Client: The target is large ribosomal subunit protein bL21 from unclassified Planctomycetota: MYAVVDINSRQYIVEEGQRLLVDLQQDSPGESVEFDRVLLLGGQDDGTVVGKPTIEGAKVVADIVDHQRLKKIQVRTYKRRKNFRRHKGHRQPMTEVQISKIVTP

The starting antibody Fv, numbered sequentially along each chain, is: VH: EVKLVESGGGLVKPGGSLKLSCTASGITGKNYPMSWVRQIPEKRLEWVASIFASGTIYYPDSVKGRFTISRDNVRNILYLQMSSLRSEDTALYYCARGAYLDYWGQGTLVTVSS VL: DIVMTQAAFSNPVTLGTSASISCRSTKSVYRPNRLPQLYWYLQKPGQSPQLLIYQVSKRASGVPDRFSSSGSGTDFTLRISRVEAEDVGVYYCAQEFLGSLTFGGGTKLEIK

Folding the sequences together gives this model.
Amino acid sequence: MYAVVDINSRQYIVEEGQRLLVDLQQDSPGESVEFDRVLLLGGQDDGTVVGKPTIEGAKVVADIVDHQRLKKIQVRTYKRRKNFRRHKGHRQPMTEVQISKIVTP
Amino acid sequence: EVKLVESGGGLVKPGGSLKLSCTASGITGKNYPMSWVRQIPEKRLEWVASIFASGTIYYPDSVKGRFTISRDNVRNILYLQMSSLRSEDTALYYCARGAYLDYWGQGTLVTVSS
Amino acid sequence: DIVMTQAAFSNPVTLGTSASISCRSTKSVYRPNRLPQLYWYLQKPGQSPQLLIYQVSKRASGVPDRFSSSGSGTDFTLRISRVEAEDVGVYYCAQEFLGSLTFGGGTKLEIK
Repeated sequence: MYAVVDINSRQYIVEEGQRLLVDLQQDSPGESVEFDRVLLLGGQDDGTVVGKPTIEGAKVVADIVDHQRLKKIQVRTYKRRKNFRRHKGHRQPMTEVQISKIVTP
Repeated sequence: EVKLVESGGGLVKPGGSLKLSCTASGITGKNYPMSWVRQIPEKRLEWVASIFASGTIYYPDSVKGRFTISRDNVRNILYLQMSSLRSEDTALYYCARGAYLDYWGQGTLVTVSS
Repeated sequence: DIVMTQAAFSNPVTLGTSASISCRSTKSVYRPNRLPQLYWYLQKPGQSPQLLIYQVSKRASGVPDRFSSSGSGTDFTLRISRVEAEDVGVYYCAQEFLGSLTFGGGTKLEIK
């Protein structure tokens, strides 16, 4: 069984036990979180359930593993040579989670 | 400082049962993932159980149905209930903290003699 | 089933020189939307294992920068620059997939 879940306006295909890197969550390592914007449930004997846009009563429970920063993303402004600014690396803050349970309605 | 101390090991006959404990200190108000890992002396490490903050539990097939991991979050004690023990379960049993196993205890020896 | 393969012994190394320890996985440790879960542990004689490296290349707290690790796909290498006497022990790689952990057989590092 898998789910499509919307987390911070980004969609992820998830399965139980999966480690996943998502946008920063407020929760700390050693805590759990619930994602309740489930768009689709698939891989079941009963067939696929599609949300409108979400499936009421469905949720994805995850454990917070760690907070991470991704590698620096460079934004170039070479067409503005006279106003060229030194771009500080922006490391996207992320949260690593372990998908613990996909709860169906 | 995180400190993990295992206990409850000993000698047991095949088919017997044993309950291991791991007392964790230096962990306050957090429900970190905890794991049991075993090692036959001078041989490879084998993961045997993990428990996460949500209460989700993982086992390899080699122990599934025979071992039960649990914990007391108030007392910060991790348990491993072992049953239907076999000679191949003879090992030094470590508890370890975290999703990356970043802290380990000193282990407790379980001997299953035929 | 994922198998992690290591040679049982490294060549003995002279103090102050570099050593390399290899690990091979039967499946890639890379997956979409996740950091690769490849770890290195050192077990010194008479001690429990200690984490050296997690997620391929990140050093654990307190681990000197002479330890480094790299790799891609299924092949990974732990490098130890300026080997010291305290580096003697067995080095294990490990991987995580869907909540399950698998360890390599370990590689013994000897100094001579």

Consultant: All structures and binding outcomes here are computed, not measured.

Client: Do VH Ser54Gly and VH Ala99Leu reduce affinity?

Consultant: Yes, predicted affinity drops sharply. VH Ser54 hydrogen-bonds to target Asp63 through backbone and side chain, while VH Ala99 bonds to target Arg19 and rests against Val65. Glycine lacks the hydroxyl and leucine may crowd its site, but no reliable complex emerges to show either effect.

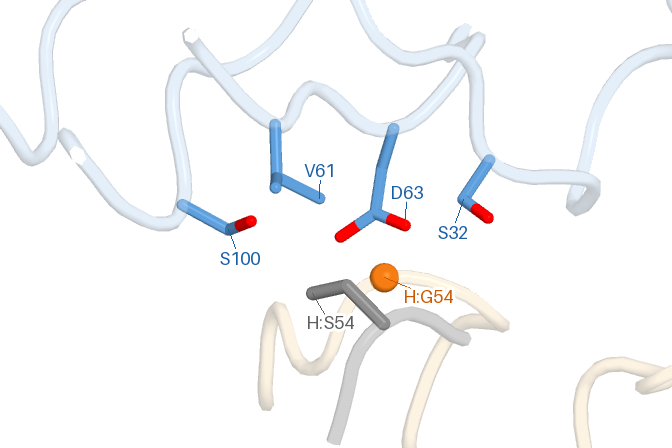
VH Ser54Gly near target Asp63 and Ser100, with the old side chain gray, the new orange and target residues blue. Each close-up shows one of several predicted models, with close polar atoms joined by dashes; some don't hold up in repeat predictions, and the text doesn't count them.

Client: What do VH Ala53Tyr, VH Ser54Ile and VL Gly99Asn do to binding?

Consultant: They greatly weaken predicted binding. Originally, both VH residues hydrogen-bond to target Asp63, and VL Gly99 pairs backbones with target Gly17. Larger side chains may obstruct these close approaches, though the mutant's placement is uncertain.

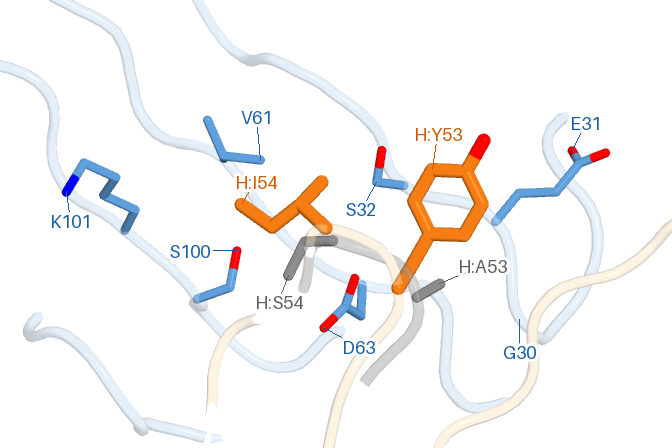
VH Ala53Tyr and Ser54Ile near target Glu31 and Asp63.

Client: Is the mutant with VH Ala53Asp and VH Ser54Lys going to bind worse?

Consultant: Yes, far worse in the model. Both positions lose their hydrogen bonds to target Asp63, lying instead against target Gly30 and Glu31, respectively. VL Gln37 also loses its bond to target Arg19. An added aspartate plausibly suits this acidic patch poorly.

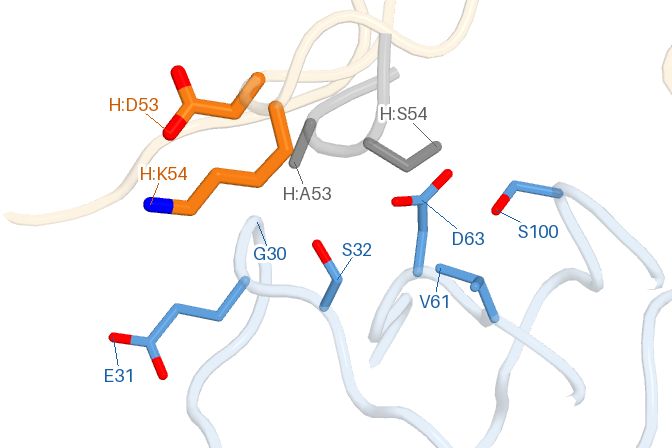
VH Ala53Asp and Ser54Lys near target Gly30, Glu31 and Asp63.

Client: Say whether VH Phe52Pro, VH Ala99Ile and VL Tyr39Glu raise binding.

Consultant: They don't; predicted binding falls steeply. VH Phe52 covers target Asp63 and Gln98, and the other two original residues hydrogen-bond to target Arg19. Proline might distort its loop, but without a dependable structure the cause stays open.

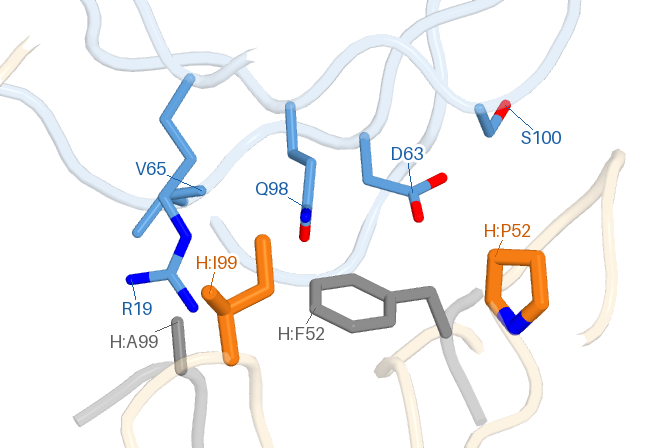
VH Phe52Pro and Ala99Ile near target Arg19, Asp63 and Gln98.

Client: Would VH Tyr100His with VL Arg34Leu and Gln37His bind better or worse than the best design so far?

Consultant: Much worse, by prediction. VH Tyr100 and VL Gln37 both hydrogen-bond to target Glu96, and both VL residues contact target Arg19. The histidines may fail to reproduce those bonds, although the mutant cannot be placed confidently.

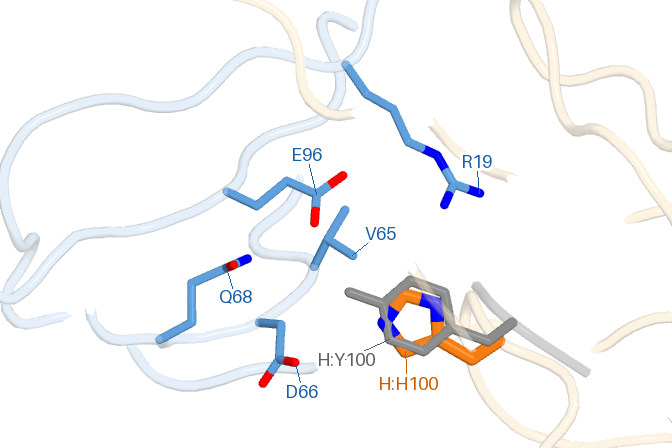
VH Tyr100His near target Val65 and Glu96.

Client: Do VL Arg34His and VL Leu98Ile reduce affinity?

Consultant: No, predicted affinity increases, and both carry forward. VL His34 keeps the contact with target Arg19, adds a hydrogen bond to its backbone and reaches target Gln18. VL Ile98 retains target Gly17 but gives up Glu15 and Gln18. Removing a positive charge beside target Arg19 may help, though neither mutation is tested alone.

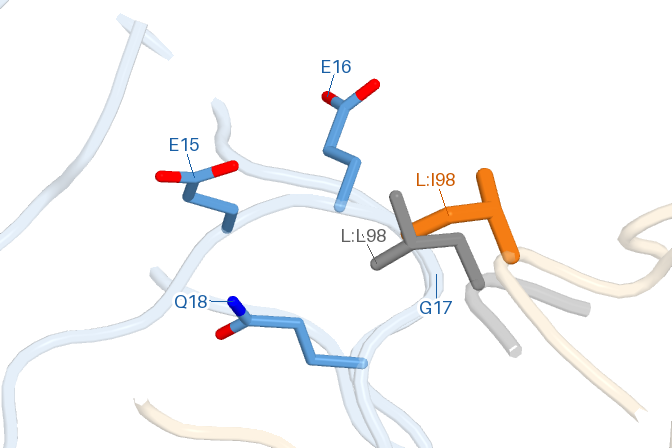
VL Leu98Ile near target Glu15, Gly17 and Gln18.

Client: What do VH Phe52Asp and VH Ser54Leu do to binding?

Consultant: They weaken predicted binding severely, leaving no trustworthy pose. Aspartate replaces a ring lying against target Asp63 and may repel it. Leucine lacks the hydroxyl with which VH Ser54 now bonds to target Asp63 and Ser100.

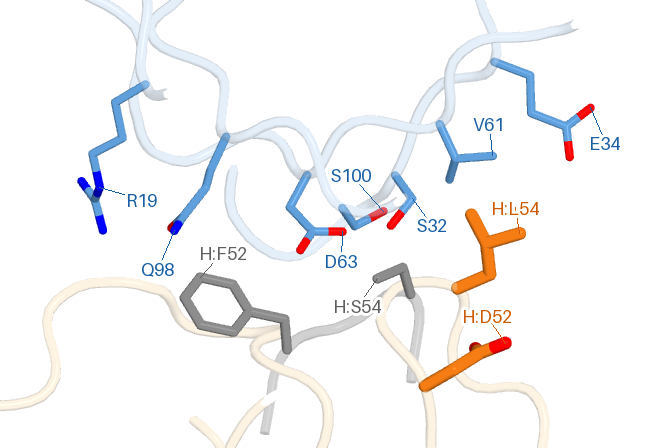
VH Phe52Asp and Ser54Leu near target Asp63 and Ser100.

Client: Is the mutant with VL Leu35Phe and VL Tyr39Phe going to bind worse?

Consultant: Yes, it is expected to. VL Phe35 preserves the backbone pairing with target Arg19 but loses leucine's contact with target Glu96. VL position 39 loses its faint contact with target Arg19. Either leucine's shape or tyrosine's hydroxyl could matter.

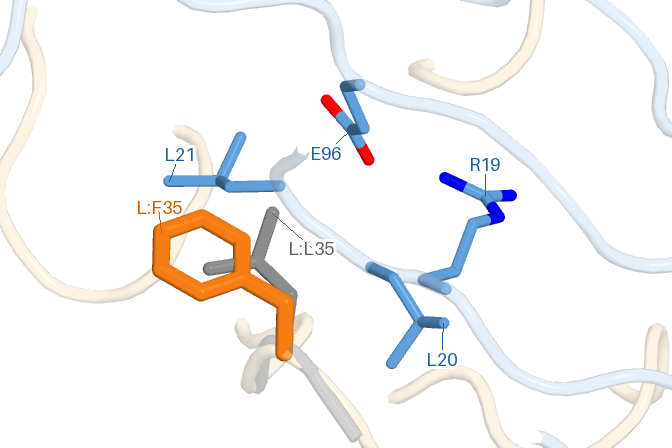
VL Leu35Phe near target Arg19, Leu21 and Glu96.

Client: Say whether VH Asn31Lys, VH Tyr58His and VL His34Tyr raise binding.

Consultant: They don't; they lower modelled binding. VL Tyr34 still lies against target Gln18 and Arg19 but lacks histidine's bond to the Arg19 backbone. VH His58 loses tyrosine's bond to target Gln98, while VH position 31 only grazes target Gly30 either way. The missing bonds probably contribute.

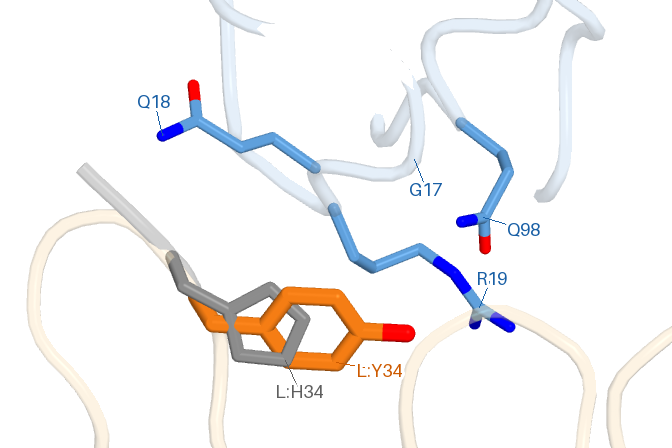
VL His34Tyr near target Gln18 and Arg19.

Client: Would VH Ser54Asn with VL Asn33His bind better or worse than the best design so far?

Consultant: Worse, in the prediction. VH Asn54 keeps side-chain bonds to target Asp63 and Ser100 but loses the backbone bond to Asp63, and VH Tyr58 lets go of target Gln98. VL position 33 engages target Ile13 and Gln18 more closely, apparently without compensating.

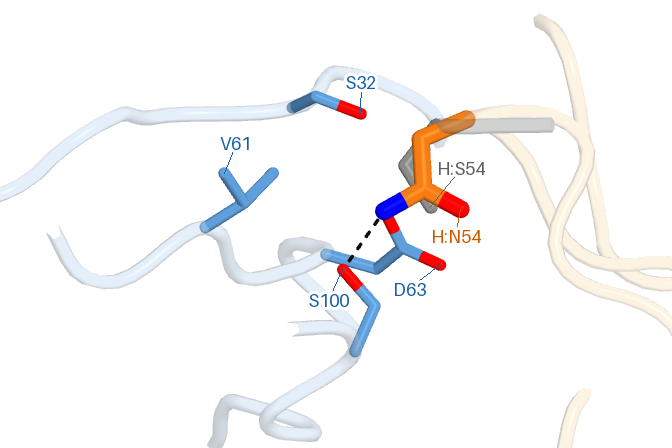
VH Ser54Asn near target Asp63 and Ser100.

Client: Do VH Tyr58Arg and VL Arg31Gln reduce affinity?

Consultant: No, computed affinity rises, and both are kept. VH Arg58 trades tyrosine's bond to target Gln98 for one to the backbone of target Ser100, which VH Phe52 now contacts too. Arginine may also suit nearby target Glu16. VL position 31 has no stable contact before or after, so contacts cannot explain any contribution there.

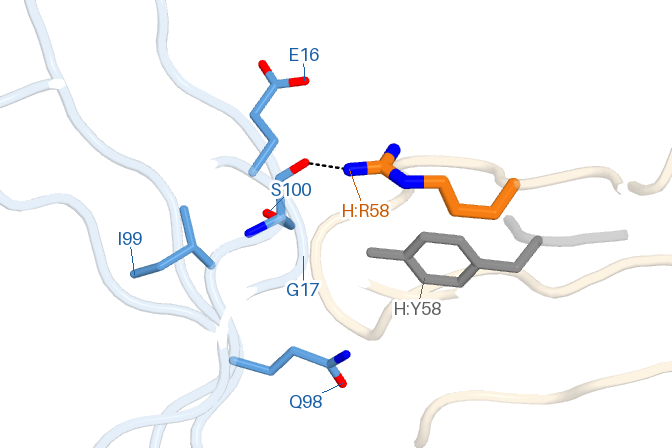
VH Tyr58Arg near target Glu16, Gln98 and Ser100.

Client: What do VH Phe52Glu, VH Arg58Gln and VL Leu35His do to binding?

Consultant: They weaken it greatly in the model. VH Glu52 bonds to target Ser100 but puts negative charge beside Asp63, where the ring sat, suggesting repulsion. VH Gln58 loses the bond to target Ser100, and VL His35 loses packing against target Leu20 and Glu96.

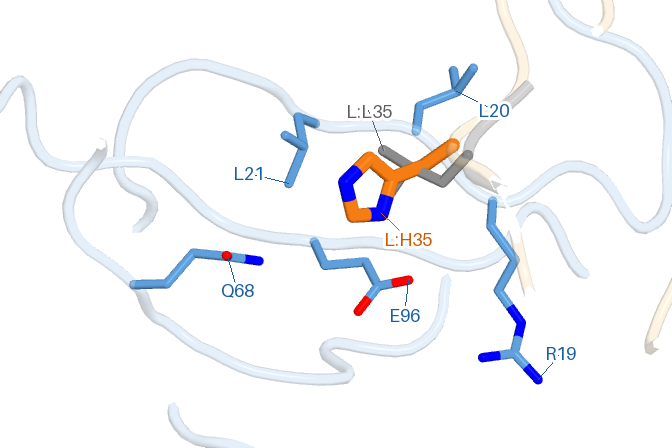
VL Leu35His near target Leu20, Leu21 and Glu96.

Client: Is the mutant with VL Ser57Thr, Ile98Leu and Gly99Ala going to bind worse?

Consultant: No, it is predicted to bind better, so all three carry forward. The restored VL Leu98 adds target Gln18 to the Glu15 and Gly17 contacts that isoleucine makes by this stage. VL position 57 stays off the target, and VL Ala99, like glycine, only brushes it. Leucine's fit is a plausible but unisolated cause.

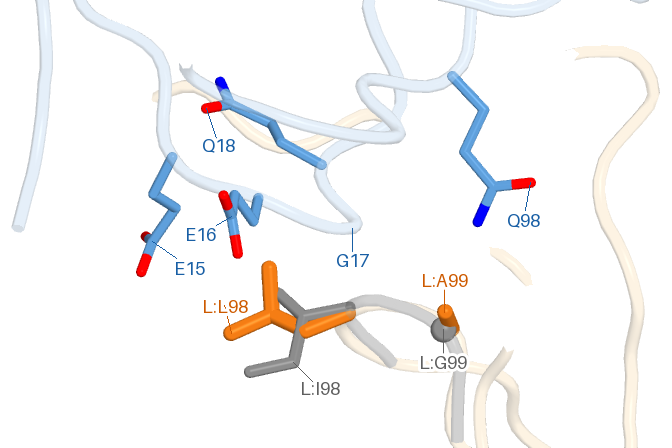
VL Ile98Leu and Gly99Ala near target Glu15, Gly17 and Gln18.

Client: Say whether VH Lys30Tyr, VL Glu96Gln and VL Ala99Ser raise binding.

Consultant: They don't; predicted binding declines. Two salt bridges disappear: VH Lys30 with target Glu31, and VL Glu96 with target Arg19. VL Gln96 hydrogen-bonds to that arginine and VL Ser99 to target Gly17 and Gln98, but these neutral bonds seem a poor exchange for the charge pairs.

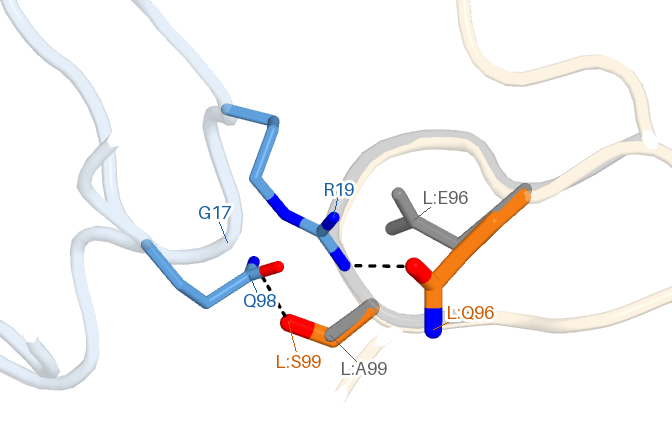
VL Glu96Gln and Ala99Ser near target Gly17, Arg19 and Gln98.

Client: Would VH Asn31Thr with VH Thr56Arg bind better or worse than the best design so far?

Consultant: Worse, as modelled. VH Thr31 loses the backbone pairing with target Gly30. VH Arg56 keeps threonine's contact with target Ser100 but also reaches target Lys101, where the positive charges may repel.

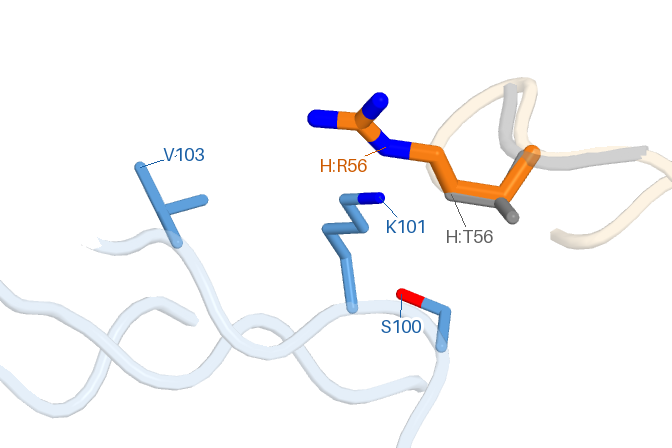
VH Thr56Arg near target Ser100 and Lys101.

Client: Do VH Ala53Val, VH Ser54Gly and VL Ala99Pro reduce affinity?

Consultant: Yes, predicted affinity decreases. VH Val53 adds packing along target Gly30 to Ser32, and VL Pro99 settles against target Gly17. However, VH Gly54 loses the bonds to target Asp63 and Ser100, while VH Lys30 and Asn31 lose theirs to target Glu31 and Gly30. Extra packing apparently cannot replace these polar links.

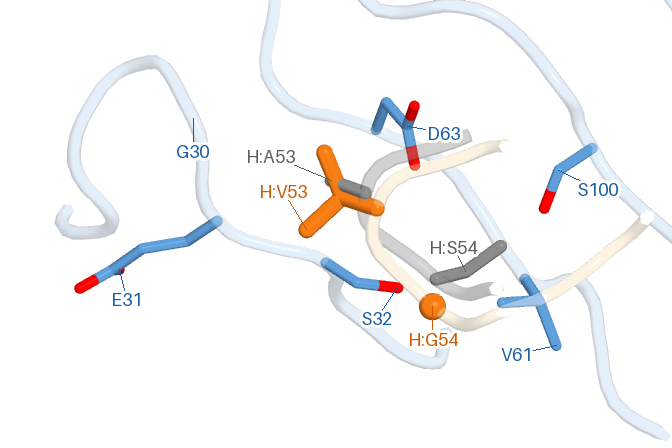
VH Ala53Val and Ser54Gly near target Glu31, Ser32 and Asp63.

Client: What do VH Asn31Gln, Pro33Tyr and Phe52Gln do to binding?

Consultant: Nothing notable; predicted binding holds steady, and they are not kept. VH Gln52 preserves the ring's contacts with target Asp63 and Ser100, though not Gln98, suggesting aromaticity is dispensable. VH Gln31 loses the backbone bond to target Gly30, and VH position 33 remains marginal. A new bond from VL Gln37 to target Glu96 may offset the losses.

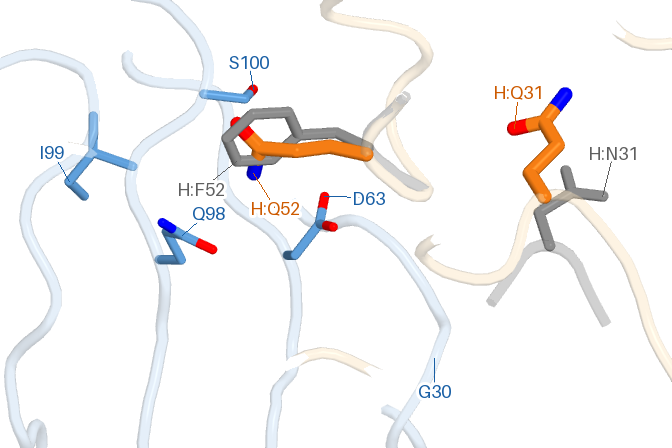
VH Asn31Gln and Phe52Gln near target Gly30, Asp63 and Ser100.

Client: Is the mutant with VH Phe52Asn, VH Thr56Ser and VL Tyr39Ser going to bind worse?

Consultant: Yes, the prediction is worse. Both smaller VH residues exchange packing against target Ser100 for hydrogen bonds, and VL Ser39 no longer reaches target Arg19. VH Arg58 also loses its salt bridge to target Glu16 and its bond to target Ser100, which may outweigh the gains.

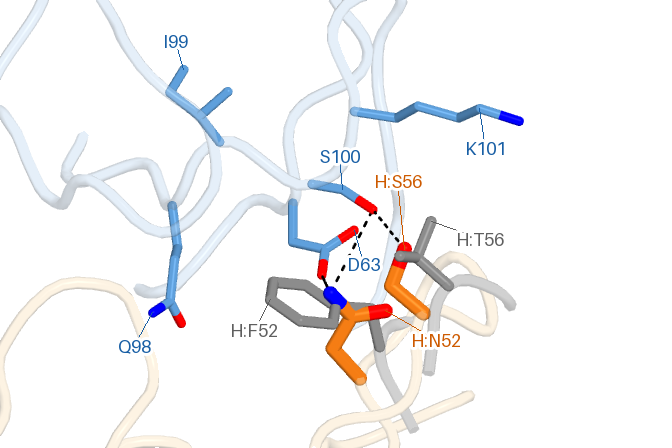
VH Phe52Asn and Thr56Ser near target Asp63 and Ser100.

Client: Which design is best overall?

Consultant: The one carrying VH Tyr58Arg with VL Arg31Gln, Arg34His, Ser57Thr and Gly99Ala. Its interface is confidently modelled, and it is predicted to bind far better than the start: VH: EVKLVESGGGLVKPGGSLKLSCTASGITGKNYPMSWVRQIPEKRLEWVASIFASGTIRYPDSVKGRFTISRDNVRNILYLQMSSLRSEDTALYYCARGAYLDYWGQGTLVTVSS VL: DIVMTQAAFSNPVTLGTSASISCRSTKSVYQPNHLPQLYWYLQKPGQSPQLLIYQVTKRASGVPDRFSSSGSGTDFTLRISRVEAEDVGVYYCAQEFLASLTFGGGTKLEIK

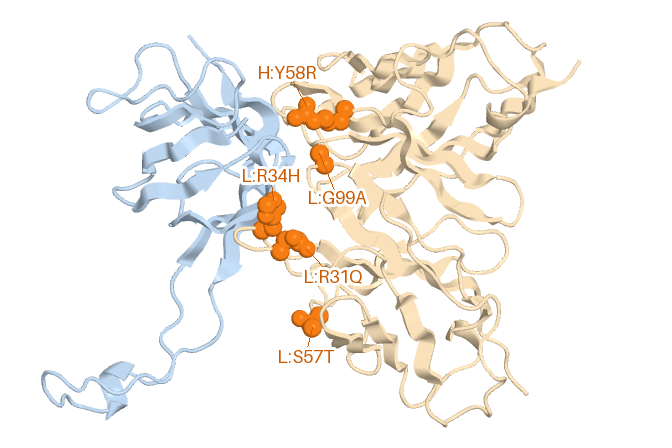
The final complex, with target pale blue, binder pale orange and side chains that differ from the start as orange spheres.

Client: What does this target want from a binder?

Consultant: Because the mutations come in groups, preferences at single positions are inferences. Around target Arg19, the predictions favor an acidic partner at VL 96, leucine at VL 35 and a small residue at VH 99. Histidine at VL 34 and leucine at VL 98 suit target Glu15 and Gln18, while VH Tyr100 supplies packing and a hydrogen bond at target Glu96.

Around target Asp63 and Ser100, they favor small VH Ala53 and Ser54 for close hydrogen bonding, and neutral packing from phenylalanine, or perhaps glutamine, at VH 52. Positive charge suits VH 30 and 58, opposite target Glu31 and Glu16.

They disfavor acids at VH 52 or 53, arginine at VH 56 beside target Lys101, bulk at VH 53 or 99, and replacing VH Ser54 or VL Tyr39.